# Designing a minibinder against a Streptomyces protein

The binder covers an exposed strand edge, a largely hydrophobic patch between neighboring helices, and an acidic spot nearby. This surface belongs to a Streptomyces protein containing an N,N-dimethylformamidase beta subunit-like C-terminal domain. All structures and outcomes here are computed predictions, and none has been checked by experiment.

Target sequence: MIYAGYPVDAPDVVTHPDHWLLEGTGARAGDTFPHLVGVEFDRVNLRHPTPRPLEILSRSPVVCKGRPSYADTAYATLPGGAAVFATGTMRWVEALDADKHAAHQLDARAAHFTRTVTANVLRAFAQGPAGLTRPAEDNVADPLTDPPRLPV

Starting binder, 93 residues: DKKKEYKKLKKLEKQLKEYYKELEKDGFKSSRPARLTLADYGGKLLAYMPGTGTYKYKYDAVAIILNFLKKVKKKEKKKNKKKDKKKKKKKKK

A model of the two together, with the target as the first chain:
Amino acid sequence: MIYAGYPVDAPDVVTHPDHWLLEGTGARAGDTFPHLVGVEFDRVNLRHPTPRPLEILSRSPVVCKGRPSYADTAYATLPGGAAVFATGTMRWVEALDADKHAAHQLDARAAHFTRTVTANVLRAFAQGPAGLTRPAEDNVADPLTDPPRLPV
Amino acid sequence: DKKKEYKKLKKLEKQLKEYYKELEKDGFKSSRPARLTLADYGGKLLAYMPGTGTYKYKYDAVAIILNFLKKVKKKEKKKNKKKDKKKKKKKKK
């Protein structure tokens, strides 16, 4: 994924709730988790070298400096067994380190979602190699590009 | 087996602690949170936050994941204790 900018503050929007990474979250398609995306965000840009197969798990609309964009949470694997989970947001770590950092505007549901997903990743990587045991199924049908720029 | 899952989480924690010591030895530190990425390369967990000067944020990412992994490990240990109690109750019946 590529760093896409700052500042943003937006809900995370789940696109693939049945993914094993989301097991135990209770998330449904289109569910939103307020304030989870920000202040910085990343997105998938296939114009750059990107490992595939690649799964977008959440794609979250944002407005950054008056321009529409999106943030991605993604999982990718390689045939040799390597795996990468990329959160695409700064706010993800606030839910993980809640004892030292209060989750600012994250509600309990967003924090639970974040912790549950992260625990699923760690359990899978502990079983490893995750690229063999949990291969990504490519869900990018068209090349991902910047969203159409809307008039400001 | 849930006991195997706990032991695998302990092994992962040990590997990540060793990685953390390597980062400390290099003297590279950062206190700024960033966008978390987790990777599995050959059964080794890497934790980092992509950004300008990628090594600048690895220390913080690894520290955050170490603390969280302790919680995951404790939760798994608690599950094993509950399972053991349930088995003992069934044997008494």
């Amino acid at each position: 994924m590529i760093y896409a900018g700052y500042p943003v503050d937006a809900p995370d929007v789940v696109t693939h709730p049945d993914h094993w990474l989301l097991e135990g979250t209770g998330a449904r398609a289109g569910d939103t988790f307020p304030h989870l995306v920000g202040v910085e965000f990343d997105r998938v840009n296939l114009r750059h070298p990107t490992p595939r197969p690649l799964e977008i798990l959440s794609r979250s609309p944002v407005v950054c400096k008056g321009r529409p964009s999106y943030a991605d949470t993604a999982y990718a694997t390689l045939p040799g067994g390597a795996a990468v989970f990329a959160t695409g947001t700064m706010r993800w770590v606030e839910a993980l380190d809640a004892d030292k950092h209060a989750a600012h505007q994250l509600d309990a549901r967003a924090a639970h979602f974040t912790r549950t997903v992260t625990a699923n990743v760690l359990r899978a990587f502990a079983q490893g190699p995750a690229g063999l045991t949990r291969p990504a199924e490519d869900n990018v049908a068209d090349p991902l590009t910047d969203p159409p720029r809307l008039p400001v | 087996d849930k006991k195997k899952e706990y032991k695998k989480l302990k092994k992962l924690e040990k590997q990540l602690k060793e990685y953390y010591k390597e980062l400390e030895k290099d003297g590279f530190k950062s206190s700024r949170p960033a966008r978390l990425t987790l990777a599995d390369y050959g059964g080794k967990l890497l934790a980092y936050m992509p950004g300008t000067g990628t090594y600048k944020y690895k220390y913080d990412a690894v520290a955050i994941i170490l603390n969280f992994l302790k919680k995951v490990k404790k939760k798994e240990k608690k599950k094993n204790k509950k399972k053991d109690k349930k088995k003992k109750k069934k044997k008494k019946k």

Each mutant is made from the best design so far and compared with it. Swaps are always in the binder, and the residues they contact are the target's.

## Mutant 1

What happens with Lys8 to Met and Leu38 to Trp? Lys8 touches target Ala126 and hydrogen-bonds to Gln127. Leu38 pairs its backbone with target Phe85 and rests against Val121.

Result: Predicted affinity falls sharply, and the model cannot place the binder reliably. Tryptophan may be too large beside the paired strands, though methionine also gives up a hydrogen-bonding group.

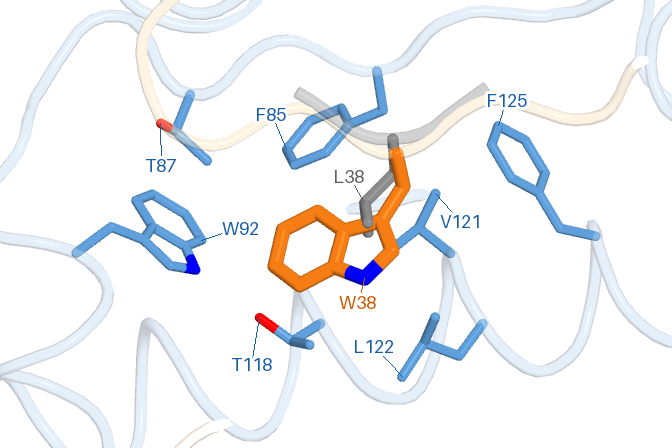
Leu38 to Trp near target Phe85, Val121 and Phe125, with the old side chain gray, the new one orange and target residues blue. The close-ups each come from a single predicted structure, whose polar contacts are dashed; the discussion ignores those that don't recur across predictions.

## Mutant 2

How does the binder respond to Tyr48 to Arg and Ile65 to Ala? Tyr48 grazes target Val84, while Ile65 just reaches Leu96 and Leu122.

Result: The calculation strongly disfavors the pair and finds no dependable binding position. Such light contacts hardly explain this; the old residues may support the binder's own fold.

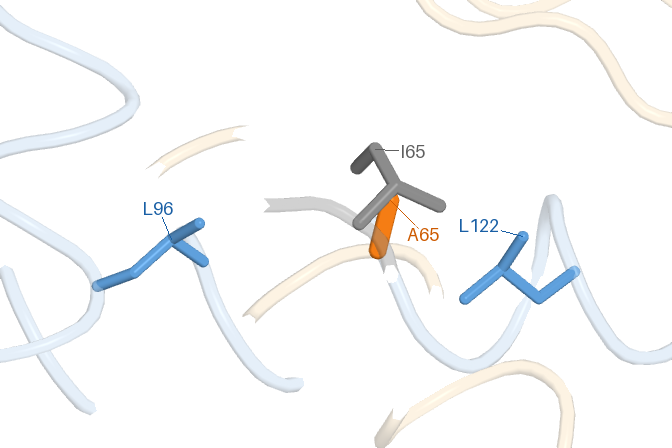
Ile65 to Ala beside target Leu96 and Leu122.

## Mutant 3

What comes of two charge reversals, Glu5 to Lys and Lys79 to Glu? Glu5 forms a salt bridge with target Arg123, and Lys79 holds a like charge near that same arginine.

Result: The swaps are predicted to strengthen binding, and both are carried forward. Lys5 only brushes target Gln127, and Glu79 has no consistent partner. Relieving repulsion at position 79 may outweigh the lost salt bridge.

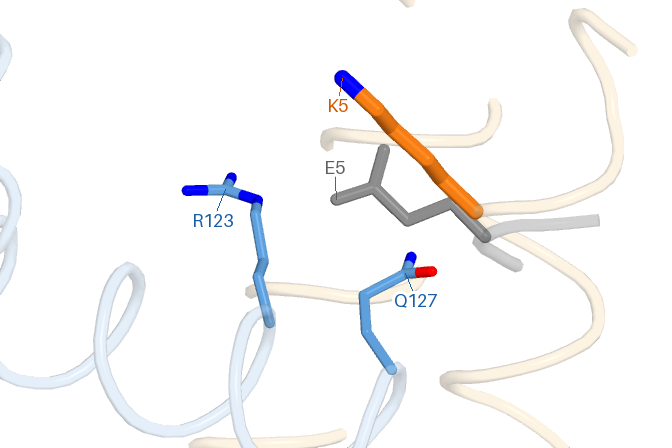
Glu5 to Lys with target Arg123 and Gln127.

## Mutant 4

What is the effect of Leu36 to Val and Ala61 to Asn? Leu36 lies against target Thr87 and hydrogen-bonds to it through the backbone. Ala61 has no regular contact.

Result: Predicted affinity falls steeply. Val36 keeps the hydrogen bonds but leans on target Val93 instead of Thr87, and Asn61 skims Val93. The shorter valine may fill the space less well, or polar asparagine may suit it poorly.

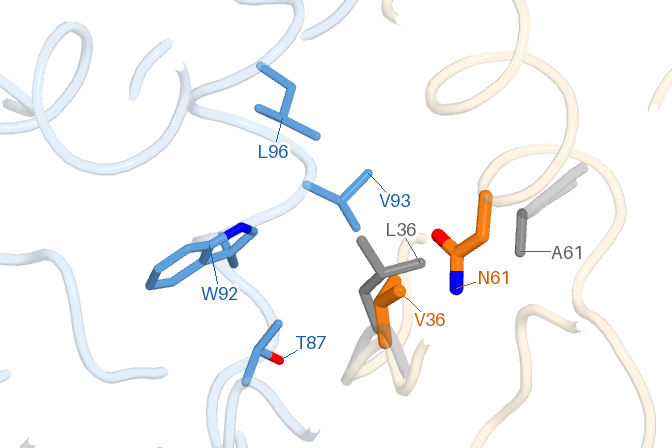
Leu36 to Val and Ala61 to Asn among target Thr87, Trp92, Val93 and Leu96.

## Mutant 5

How does Thr37 to Ile fare alongside Ala61 to Asn? Thr37 sits against target Ala86, while Ala61 has no steady partner.

Result: This mutant is heavily disfavored by the calculation, which leaves its placement uncertain. Isoleucine adds bulk and removes a hydroxyl where the strands meet, but Asn61 could also contribute.

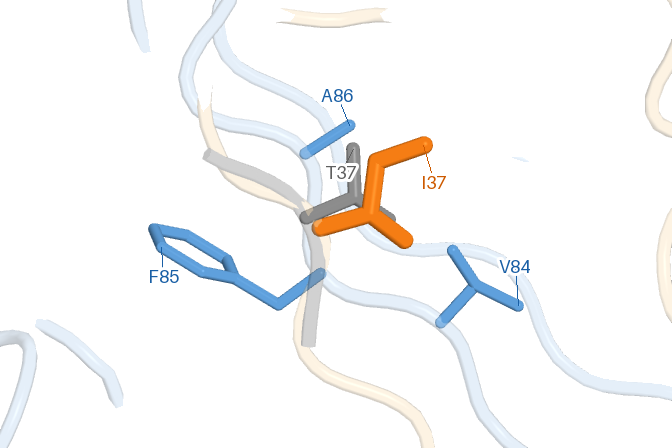
Thr37 to Ile opposite target Val84, Phe85 and Ala86.

## Mutant 6

What follows from Ala39 to Trp and Asp40 to Trp? Ala39 lightly contacts target Ala83, Val84 and Phe125. Asp40 pairs its backbone with Ala83, touches Phe125 and hydrogen-bonds to the backbone of Ala130.

Result: The pair is predicted to weaken binding. Trp39 meets target Val84. Trp40 keeps the strand pairing and spreads over Gly81, Phe125, Gly128 and Pro129, trading the Ala130 bond for one to the Phe125 backbone. The broader contact apparently does not repay the added bulk or the lost aspartate.

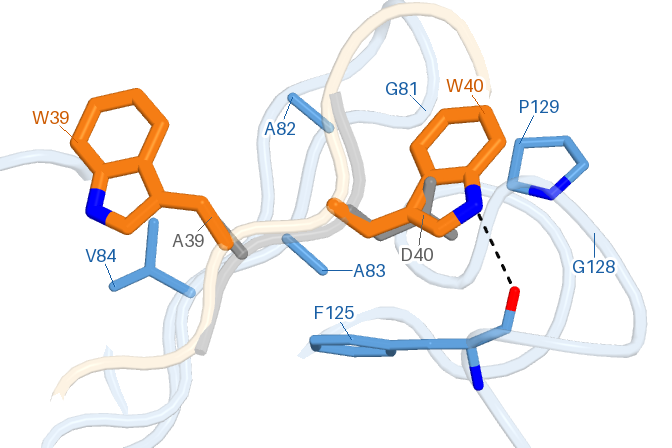
Ala39 to Trp and Asp40 to Trp near target Ala83, Val84, Phe125 and Pro129.

## Mutant 7

What does Ala34 to Arg do together with Thr37 to Ile? Ala34 grazes target Thr89, Met90 and Val93, and Thr37 contacts Ala86.

Result: Predicted affinity falls a long way, with no trustworthy arrangement of the complex. Ile37 is shared with mutant 5, making it the likelier cause, although it is never tested alone.

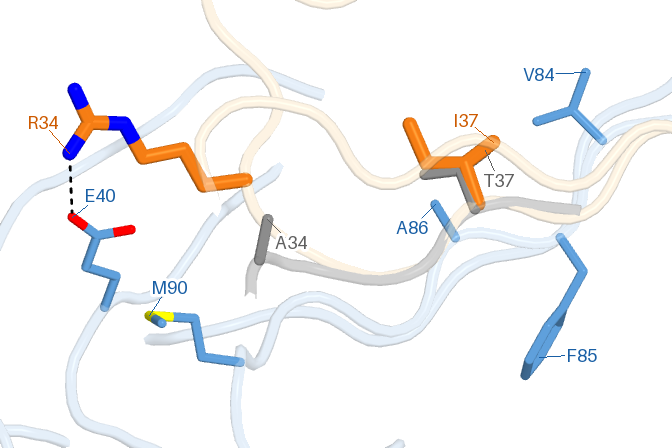
Ala34 to Arg and Thr37 to Ile with target Glu40, Phe85, Ala86 and Met90.

## Mutant 8

Where do Tyr41 to Pro and Ala61 to Asn lead? Tyr41 only skims target Ala82, and Ala61 makes no lasting contact.

Result: Predicted affinity is about unchanged, and the swaps are not kept. Pro41 still skims target Ala82 and Asn61 brushes Val93, while binder Asp40 loses its bond to Ala130. The ring at position 41 seems dispensable. Since Asn61 is tolerated here, suspicion in mutants 4 and 5 shifts toward Val36 and Ile37.

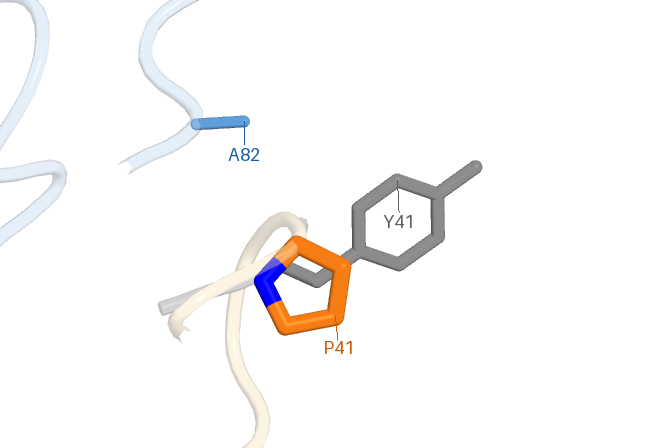
Tyr41 to Pro next to target Ala82.

## Mutant 9

How do Tyr48 to Pro and Phe68 to Tyr affect the complex? Tyr48 has marginal contact with target Val84. Phe68 nestles among Leu96, Arg115, Thr118, Ala119 and Leu122.

Result: The calculation disfavors this mutant by a wide margin and cannot settle on a bound structure. Tyrosine may bury a hydroxyl in a mostly nonpolar pocket, and proline, which lacks a backbone NH, may disrupt the binder's second strand.

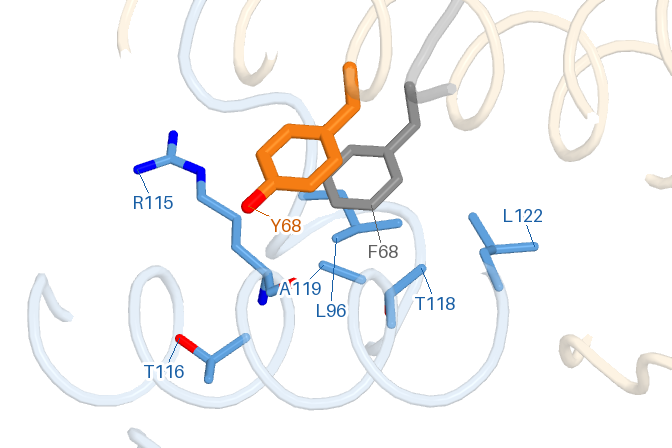
Phe68 to Tyr among target Leu96, Arg115, Thr118, Ala119 and Leu122.

## Mutant 10

What changes with Lys8 to Asn and Glu76 to Val? Lys8 touches target Ala126 and hydrogen-bonds to Gln127, while Glu76 now forms a salt bridge with Arg123.

Result: Predicted affinity rises, and both swaps join the best design so far. Asn8 hydrogen-bonds to the backbone of target Ala126, and Val76 just reaches Arg123. Binder Lys4 gains bonds to the backbones of Gln127 and Gly128. These bonds around the end of the target helix may more than replace the salt bridge.

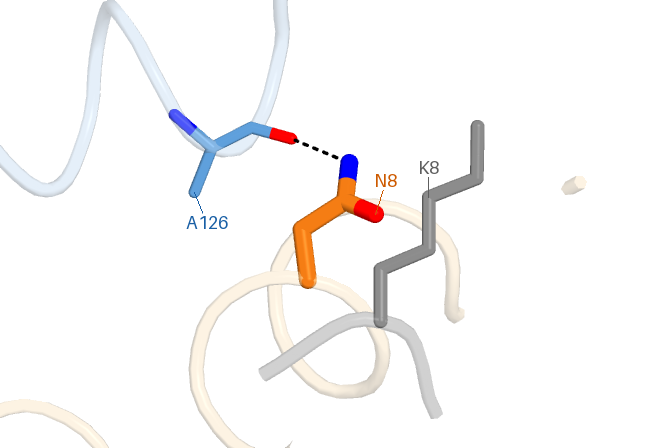
Lys8 to Asn at target Ala126, with the old binder laid onto the new pose.

## Mutant 11

What is the outcome of Arg35 to Gln and Leu45 to Val? Arg35 forms salt bridges with target Glu40 and Asp42 and touches Tyr3, Phe41, Thr89 and Met90. Leu45 rests on Phe125 and Ala126.

Result: Binding is predicted to weaken. Gln35 hydrogen-bonds to target Asp42 and still touches Thr89 and Met90, but both salt bridges are gone. Val45 keeps the same partners, so lost charge pairing is the likelier explanation.

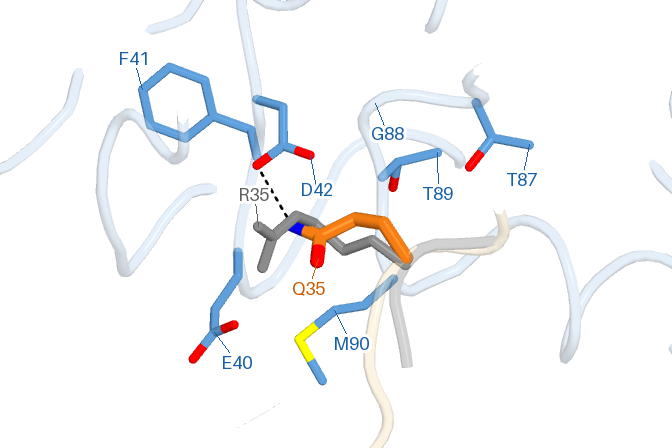
Arg35 to Gln near target Glu40, Asp42, Thr89 and Met90.

## Mutant 12

How does the design respond to Phe68 to Met and Lys75 to Leu? Phe68 occupies the pocket between target Leu96 and Leu122, and Lys75 grazes Arg123.

Result: Predicted affinity falls drastically, and the binder's position becomes uncertain. Flexible methionine may not replace a flat, rigid ring. Together with mutant 9, this suggests a pocket suited to phenylalanine, though both mutants carry a second swap.

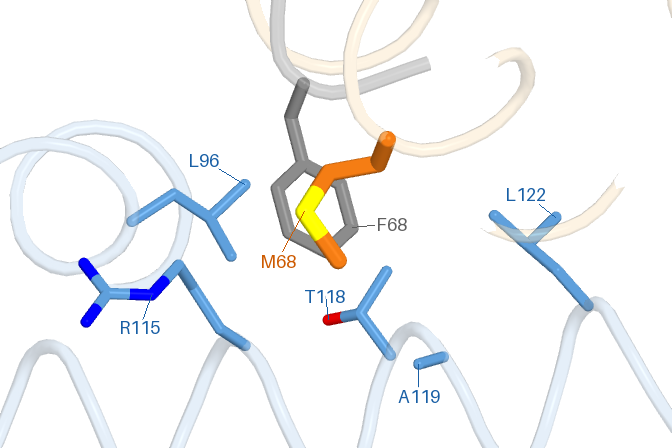
Phe68 to Met among target Leu96, Arg115, Thr118, Ala119 and Leu122.

## Mutant 13

What happens with Leu36 to Thr and Ala61 to Leu? Leu36 hydrogen-bonds to target Thr87 through its backbone and touches Thr87 and Val93. Ala61 now also meets Val93.

Result: The pair is strongly disfavored by the calculation. Both positions keep their partners, but binder Lys4 loses its bonds to target Gln127 and Gly128. Threonine, like valine, is short and branches next to the backbone, which may fit poorly at position 36. The larger Leu61 might also shift the binder.

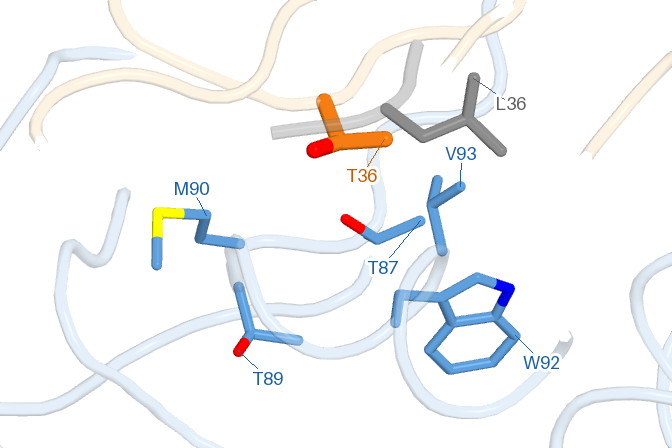
Leu36 to Thr beside target Thr87, Trp92 and Val93.

## Mutant 14

What do Lys5 to Gln and Leu45 to Phe bring? Lys5 now lies against target Arg123, Ala126 and Gln127, despite sharing the arginine's charge. Leu45 contacts Phe125 and Ala126.

Result: Predicted affinity falls. Gln5 removes the like charge and hydrogen-bonds to the backbone of target Arg123, but leaves Gln127. Phe45 keeps the same partners. The contacts give no clear reason, though the ring may be too bulky.

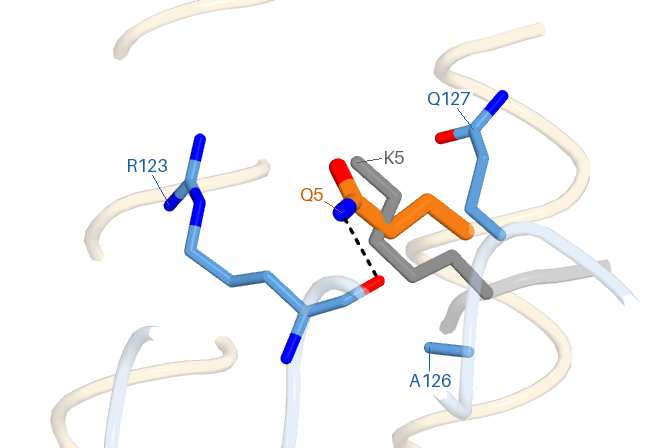
Lys5 to Gln with target Arg123, Ala126 and Gln127.

## Mutant 15

What about Lys5 to Leu with Ala61 to Asn? Lys5 runs along target Arg123, Ala126 and Gln127, and Ala61 touches Val93.

Result: The calculation disfavors these swaps. Asn61 stays against target Val93, but Leu5 misses Gln127 and binder Val72 loses Leu122. Both replacements for Lys5 give up Gln127, so lysine's reach may matter more than the nearby like charge.

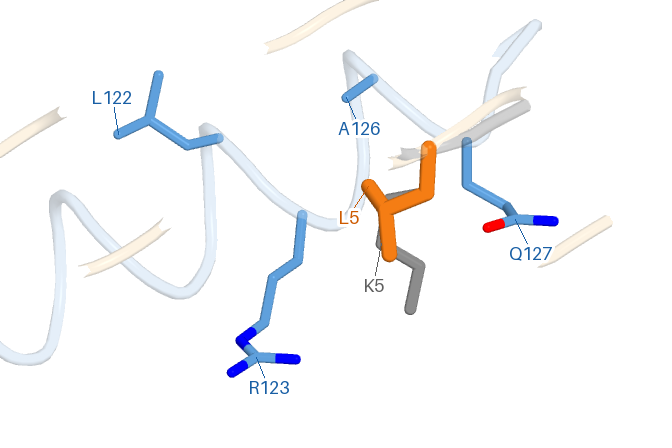
Lys5 to Leu near target Leu122, Arg123, Ala126 and Gln127.

## Mutant 16

How do Leu9 to Phe and Leu69 to Phe fare? Both leucines press against target Leu122, and Leu9 also reaches Ala126.

Result: Binding is predicted to weaken greatly, and no reliable complex emerges. Two rings converging on one target leucine probably overcrowd the space.

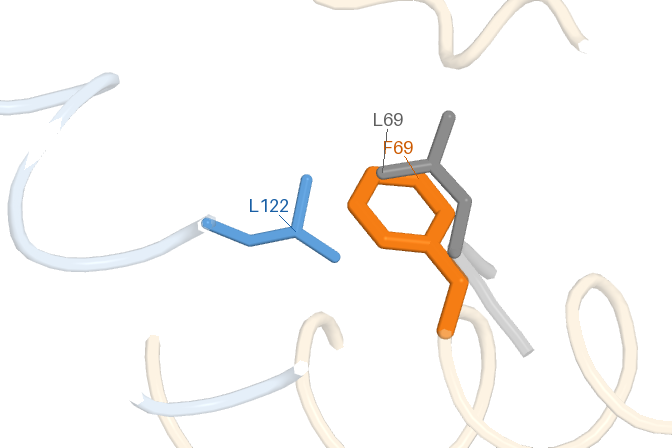
Leu69 to Phe beside target Leu122, with the mutant laid onto the earlier design's pose.

## Mutant 17

What comes of Ala34 to Arg and Leu45 to Ile? Ala34 brushes target Met90 and Val93, while Leu45 sits on Phe125 and Ala126.

Result: The calculation favors this pair, and both swaps are kept. Arg34 makes only glancing contact with target Thr89, Met90 and Val93, and Ile45 has the same partners as leucine. The contacts do not explain the gain, although isoleucine's shape may fit better. That Arg34 is accepted here points again to Ile37 in mutant 7.

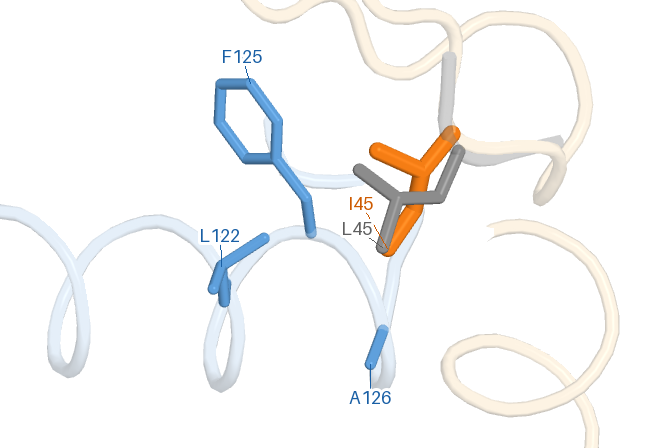
Leu45 to Ile against target Leu122, Phe125 and Ala126.

## The final design

Mutant 17 is the best overall, with a confidently modelled interface and predicted affinity far above the start. It carries Glu5 to Lys, Lys8 to Asn, Ala34 to Arg, Leu45 to Ile, Glu76 to Val and Lys79 to Glu.

Final binder: DKKKKYKNLKKLEKQLKEYYKELEKDGFKSSRPRRLTLADYGGKILAYMPGTGTYKYKYDAVAIILNFLKKVKKKVKKENKKKDKKKKKKKKK

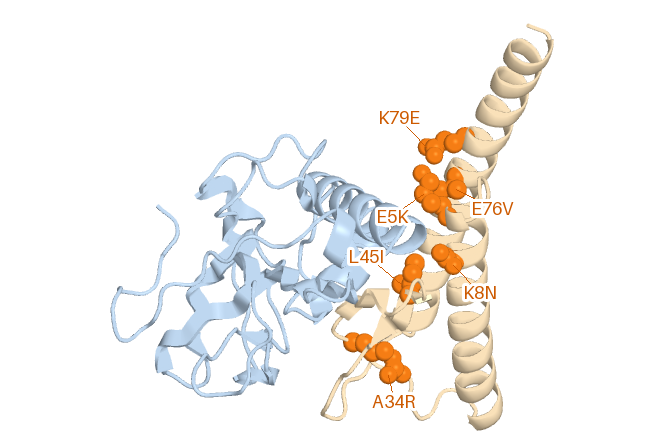
The whole final complex, with the target pale blue, the binder pale orange and side chains that differ from the start as orange spheres.

## What this target wants from a binder

The predictions favor a binder whose residues 36, 38 and 40 pair their backbones with target Thr87, Phe85 and Ala83. Along this stretch they prefer leucine at 36 and 38, threonine at 37 and a compact aspartate at 40. Binder Arg35 supplies a long, positive side chain for target Glu40 and Asp42.

On the hydrophobic patch, the calculation favors binder Phe68 between target Leu96 and Leu122, leucines at 9 and 69 against Leu122, and isoleucine at 45 against Phe125 and Ala126. At the rim, binder Lys4 and Asn8 hydrogen-bond to the target backbone from Ala126 to Gly128, Lys5 reaches Gln127, and Glu79 forms a salt bridge with Arg123 in the final model.

Because the swaps come in pairs, single-position preferences remain inferences. The predictions argue against new aromatic bulk along the paired strand or around target Leu122, short branched residues at binder position 36, and isoleucine at 37. They also favor keeping the charge of binder Arg35 and the ring of Phe68, and leaving Tyr48 and Ile65 in place, since these may support the fold.